Side-chain replacements in a nanobody modelled against an Enterococcus casseliflavus head-tail connector protein

The starting design is a nanobody (VHH) that sits across the helices of the Enterococcus casseliflavus head-tail connector protein and reaches an adjoining loop. All structures are predicted, and every binding outcome is inferred from them rather than measured.

Target: MDLNEIKNYLRVDHSFDDTLLTTLKKVAEEYVYSAIELKNVQDSRFDLAVLLLIGHFYSNRSATTGENISSLPLGVTSLIHQLRGLGSDT

Starting design: QVQLQESGGGLVQPGGSLRLSCAASGSDAHINLFGWYRQPPGKQREWVATINDDGGTDYADSVKGRFAISRDNAKNTVYLQMNDLKPEDTAVYYCNALAALQWSWGQGTQVTVSS

Co-folded model of the target and the binder:
């Protein structure tokens, strides 16, 4: 998944946030890998979880509320659970 | 939630330097990302620089080569070294952090570049 795909998903048509989005991609990937406790996952659900997190962080970068971890997009939590199953269920 | 406190703002002459600091407290959560933003008078807040937890850094084009972001992980503190300051750098500077999947913001520190 490259920067252009992320920008298309978020409907960003400028380059002012390219560096921020690249950094958010890295942060989101690190989070999802840590949450699923697997490495080198090649699954479209991983990419989707990362995209949802990037969108969440990008949209909420000016938020001032005391939101906690439970405020993650509902799709991210479900995808993480499914991805963890790749390591546990056969 | 992480609490952020900026310091180091002030009045400086054009061509001068300032070092901003932003200390994180109130949580043991790992800080994935620090950022600096600024809001010039009468304008929208704009991104300045970002540093992640492995030392990767990014800068807005308007500050590249003049500003340097750094962090001290032991102190949970992010810095912004601002060199060759210009009047257009006048703004309230805010730090933010992403930790525990939440953004937190400081209250801002005023930087004024004027003769």
């Amino acid at each position: 998944m490259d920067l252009n795909e992320i920008k298309n998903y978020l409907r960003v048509d400028h380059s002012f946030d390219d560096t921020l989005l690249t950094t958010l991609k890295k942060v989101a990937e690190e989070y999802v890998y840590s949450a699923i406790e697997l490495k080198n996952v090649q699954d479209s659900r991983f990419d989707l979880a990362v995209l949802l997190l990037i969108g969440h962080f990008y949209s909420n970068r000016s938020a001032t509320t005391g939101e906690n971890i439970s405020s993650l997009p509902l799709g991210v939590t479900s995808l993480i659970h499914q991805l963890r199953g790749l390591g546990s269920d056969t | 939630q992480v609490q952020l406190q900026e310091s180091g703002g002030g009045l400086v002459q054009p061509g001068g330097s300032l070092r901003l600091s932003c200390a994180a407290s109130g949580s043991d959560a790992h800080i994935n990302l620090f950022g600096w933003y600024r809001q010039p008078p009468g304008k929208q807040r704009e991104w300045v620089a970002t540093i992640n937890d492995d030392g990767g850094t990014d800068y807005a084009d308007s500050v590249k080569g003049r500003f340097a972001i750094s962090r001290d992980n032991a102190k949970n503190t992010v810095y912004l070294q601002m060199n060759d300051l210009k009047p257009e750098d006048t703004a309230v500077y805010y730090c933010n952090a992403l930790a525990a999947l939440q953004w937190s913001w400081g209250q801002g520190t005023q930087v004024t570049v004027s003769s």

Numbering is sequential along each chain, not by an antibody scheme. In the binder's CDR1, N32 and L33 rest against target V27 and T23. In CDR2, N52 and D58 meet target T23 and T19, and D54 forms a salt bridge with target K26. CDR3 residues L98, L101 and W103 gather around target F57, while framework W105 lies against target R61 and S62.

Variant 1. With N32->R and G56->H, predicted binding is improved over the start. R32 keeps the contact with target V27 and adds a salt bridge to E30, which may outweigh the like charge of nearby K26. H56 only grazes target T19, and binder D58 and W103 lose contact with target T19 and N60, respectively. The replacements cannot be credited separately, and both enter the running best.

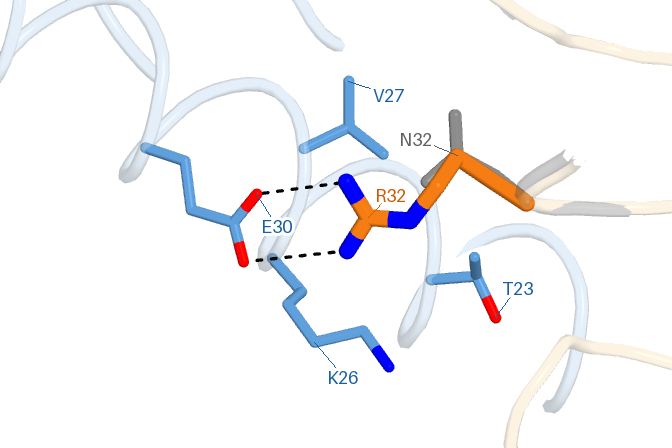
N32->R beside target T23, K26, V27 and E30, with the old binder laid onto the new pose (old side chain gray, new orange, target residues blue). Throughout, dashed lines are the polar contacts of just the one model drawn; the discussion ignores those that don't recur across predictions.

Variant 2. N96->D is predicted to impair binding and is dropped. This CDR3 position goes from brushing target R61 to forming a salt bridge with it, and binder Y37 also engages that arginine. However, binder D61 loses contact with target F16. That loss, or the cost of partly burying a charge, may offset the new pairing.

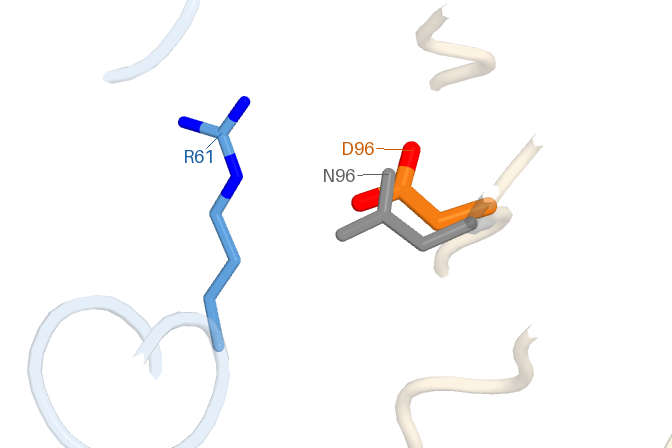
N96->D beside target R61.

Variant 3. A29->S with H56->S gives a predicted loss, and neither is kept. Position 29 makes no lasting target contact in either form, and position 56 trades a faint contact with target T19 for one with K26. Binder W103 regains target N60, but framework W47 leaves target F16, which may be the more costly change.

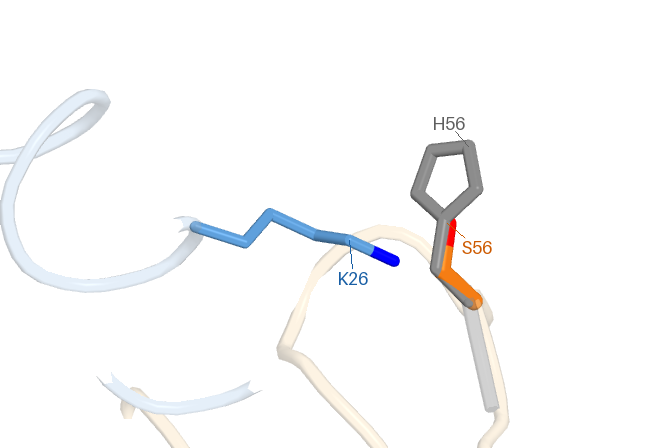
H56->S near target K26, with the old binder laid onto the new pose.

Variant 4. After T57->Y and N96->H, predicted affinity rises, and both join the running best. Y57 skims target T19 much as threonine does. H96 lies against target R61 and hydrogen-bonds to its backbone. A polar ring may suit this loop better than a carboxylate, although a contribution from Y57 cannot be excluded.

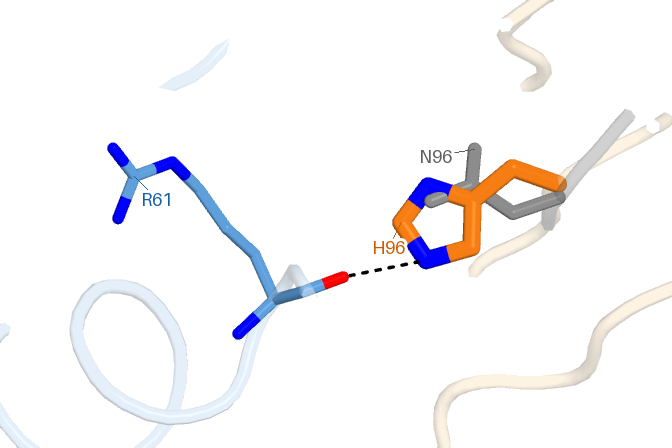
N96->H beside target R61.

Variant 5. The variant carrying N52->D and L101->I is less likely to bind, by the model, and is set aside. D52 stays against target T19 but loses asparagine's contact and hydrogen bond with T23. I101 retains target Y31 and F57. The visible loss is thus at position 52, perhaps because aspartate lacks the amide's hydrogen-bond donor.

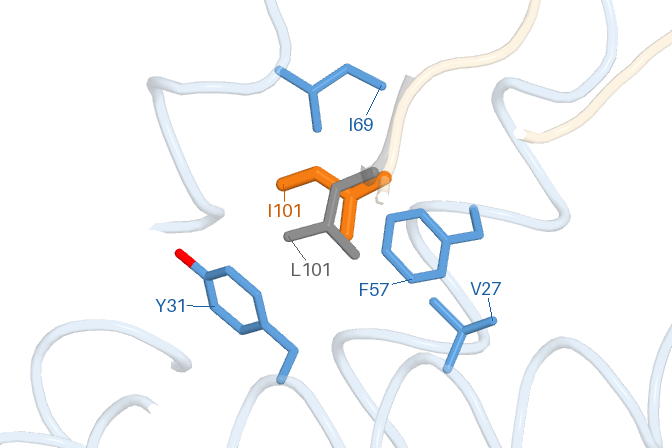
L101->I among target V27, Y31, F57 and I69.

Variant 6. L33->V and D58->E reduce predicted binding, so the running best stands. V33 still meets target L20 and T23. In the running best, D58 lies against target F16 and hydrogen-bonds to the backbone and side chain of T19, whereas E58 only skims that region. The extra methylene probably carries the carboxylate out of position at the start of the helix.

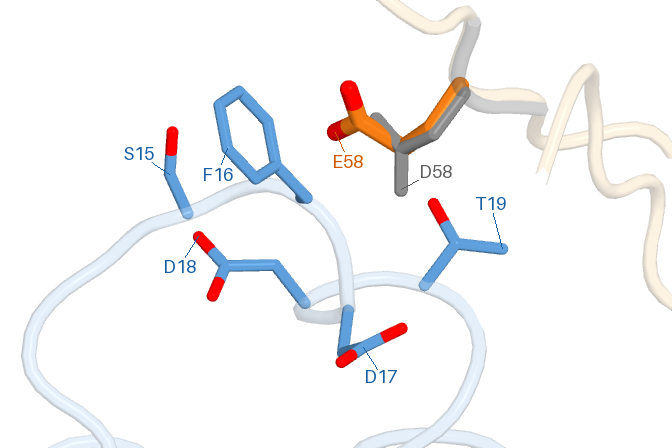
D58->E beside target S15, F16, D17, D18 and T19.

Variant 7. N52->H with L101->V brings a large predicted loss and is discarded. The model cannot place the binder reliably, so no new contacts explain the result. Histidine may be too bulky beside target T19 and T23, and valine too short to span target Y31 and F57.

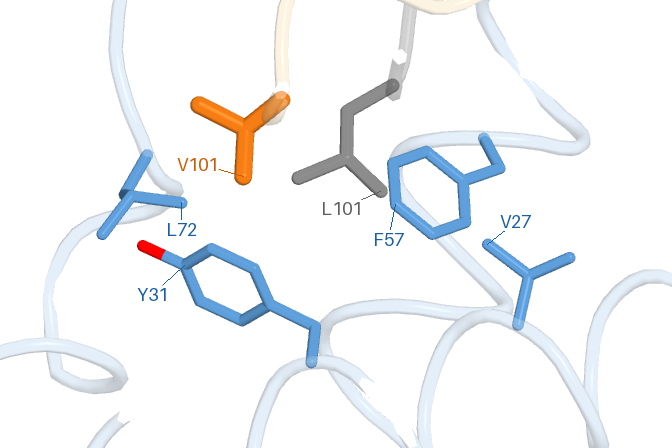
L101->V with target V27, Y31, F57 and L72.

Variant 8. With L33->I, D58->K and L101->V, predicted affinity falls sharply, and none is retained. The pose is again too uncertain to interpret. Lysine cannot accept hydrogen bonds from target T19 as aspartate can, but either altered leucine position could also contribute.

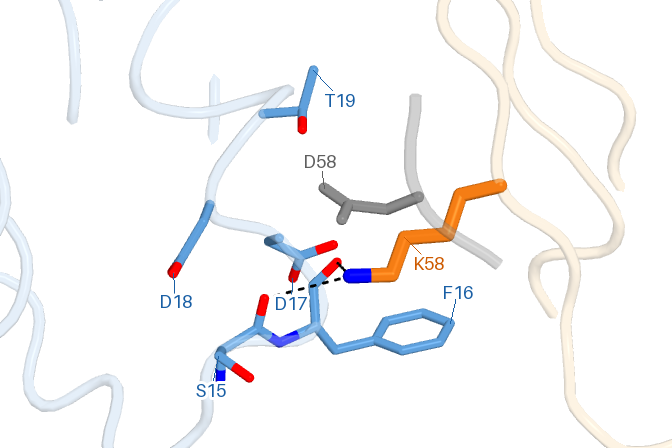
D58->K with target S15, F16, D17, D18 and T19.

Variant 9. R32->Y, D54->E and L98->M together give a predicted gain and are carried forward. Y32 lies along target K26, V27 and E30 and hydrogen-bonds to E30, without placing a positive charge beside the lysine. E54 preserves the salt bridge to target K26, and M98 meets target F57 more fully than leucine. Binder L33 and W103 also reach target L24. Less repulsion and closer hydrophobic packing may both help.

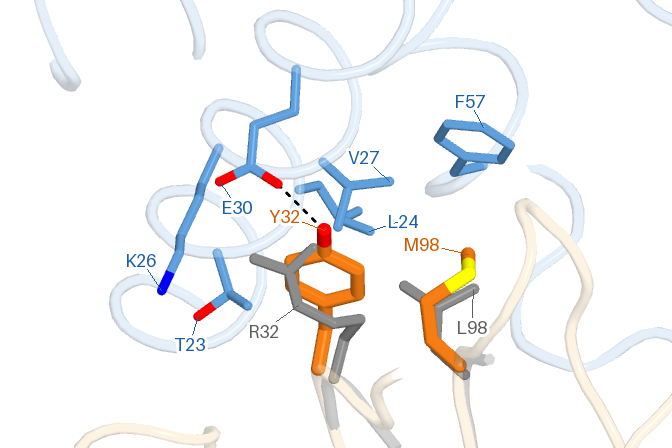
R32->Y and L98->M among target T23, L24, K26, V27, E30 and F57.

Variant 10. D53->E lowers predicted affinity and is not kept. Either acid pairs with target K26, but binder L33 loses target L24. The longer side chain may shift the neighbouring loop while adding no interaction of its own.

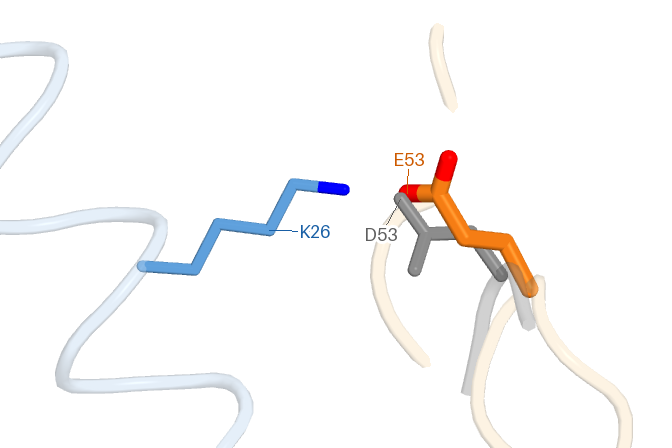
D53->E beside target K26.

Variant 11. Y32->N, H56->S and H96->N are predicted to impair binding, leaving the running best as it is. N32 reaches only target V27, and N96 loses the backbone hydrogen bond to target R61. Position 56 remains marginal, while binder W103 loses its packing against target L24 and F57. The smaller residues at 32 and 96 appear to loosen the fit.

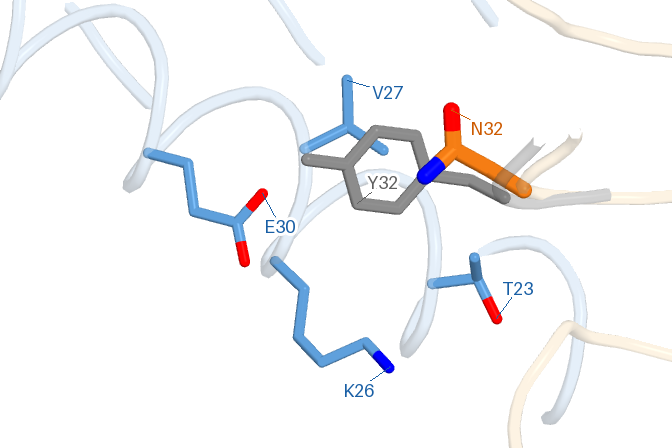
Y32->N beside target T23, K26, V27 and E30.

Variant 12. Y32->Q and Y57->L make the design much less likely to bind, by the model, and both are dropped. Q32 keeps target V27 but gives up K26 and E30, suggesting that a flexible amide substitutes poorly for the phenol ring. L57, like tyrosine, hardly reaches target T19. Binder L33 and D61 also part from target L24 and F16, respectively.

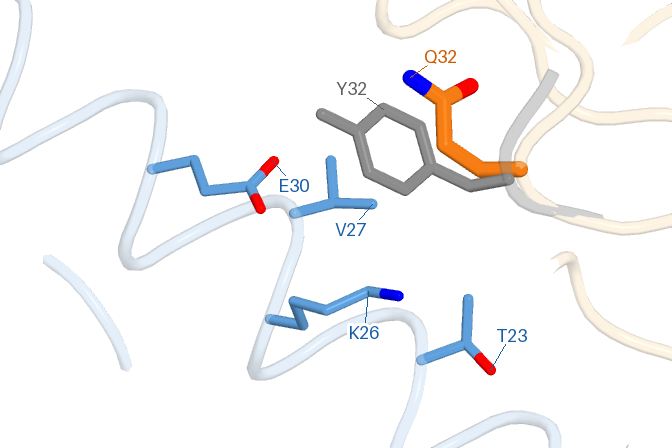
Y32->Q beside target T23, K26, V27 and E30.

Variant 13. For L101->Y with W103->E, predicted binding is greatly reduced, and the pair is rejected. No reliable pose emerges. In the running best, W103 covers target L20, L24, F57 and R61 and hydrogen-bonds to the F57 backbone. Glutamate would put a charge on this largely nonpolar surface, and Y101 may add crowding.

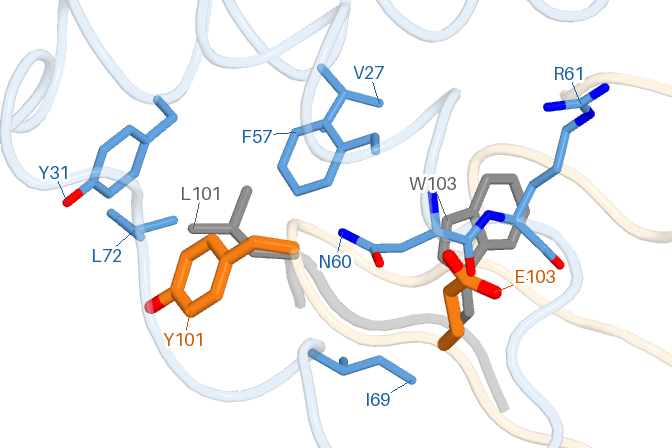
W103->E and L101->Y, laid onto the earlier design's pose, with target V27, Y31, F57, N60, R61, I69 and L72.

Variant 14. L33->H with Y57->Q produces a large predicted loss, and neither is adopted. Leucine spans target L20, T23 and L24, whereas the more polar histidine keeps only L20. Q57 has no stable contact, binder D58 loses its bond to the target T19 backbone, and binder D61 leaves target F16. The disturbance appears to spread beyond the replaced residues.

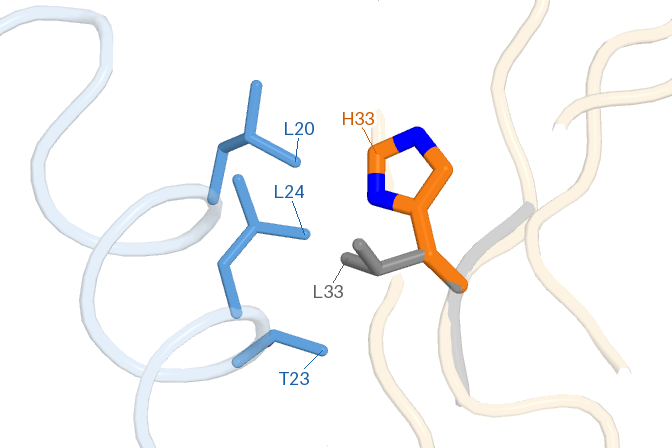
L33->H beside target L20, T23 and L24.

Variant 15. With L33->Y alone, predicted affinity falls, so leucine stays. Tyrosine, like histidine, retains only target L20. Binder T50 gains target T19, but binder D61 again loses target F16. This part of the helix seems to fit leucine's shape better than a flat ring.

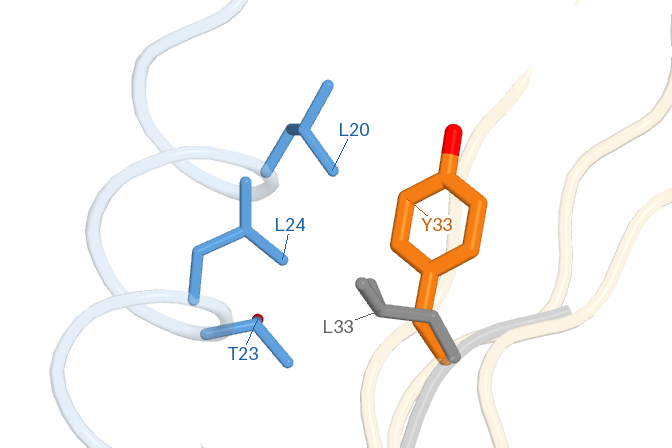
L33->Y beside target L20, T23 and L24.

Variant 16. M98->F is predicted to improve binding and is kept. Phenylalanine maintains contact with target F57 and extends to L24 and V27, probably filling the hydrophobic space between them more completely. Binder Y32 shifts its packing from target E30 to T23 while keeping its hydrogen bond. W103 likewise keeps its bond to the target F57 backbone but no longer rests against that residue.

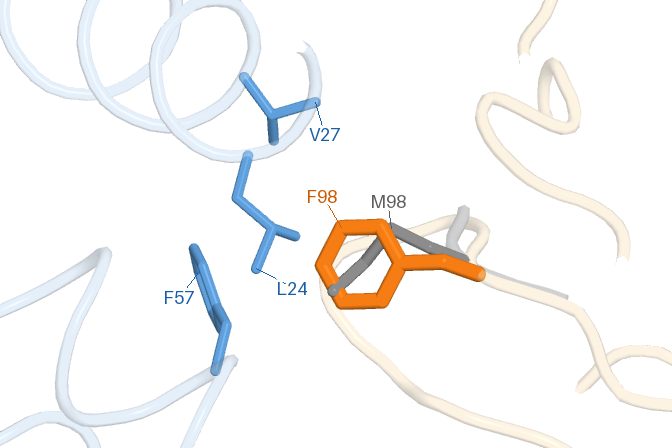
M98->F among target L24, V27 and F57.

Variant 16 is the best design overall, with a confidently modelled interface and a large predicted gain over the start. It carries N32->Y, D54->E, G56->H, T57->Y, N96->H and L98->F.

Final design: QVQLQESGGGLVQPGGSLRLSCAASGSDAHIYLFGWYRQPPGKQREWVATINDEGHYDYADSVKGRFAISRDNAKNTVYLQMNDLKPEDTAVYYCHAFAALQWSWGQGTQVTVSS

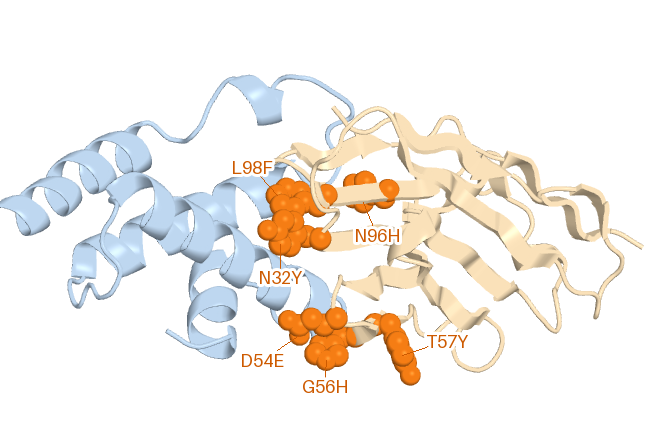
The final complex, with the target pale blue, the binder pale orange and side chains that differ from the start as orange spheres.

The predictions favor a hydrophobic centre over target L20, L24, V27, Y31 and F57, supplied by binder leucines at 33 and 101, phenylalanine at 98 and tryptophan at 103. Around it they favor closely fitted polar groups: Y32 bonding to target E30, D53 and E54 pairing with target K26, N52 and D58 bonding to target T23 and T19, and H96 meeting the target R61 backbone. Framework W47 and D61 rest against target F16, and several predicted losses coincide with disturbing them.

Single replacements argue against tyrosine at binder position 33, a longer acid at 53 and aspartate at 96, even though the last adds a salt bridge. Combined replacements suggest, less directly, avoiding amides at 32, aspartate or histidine at 52, longer charged residues at 58, departures from leucine at 33 or 101, and an acid at 103.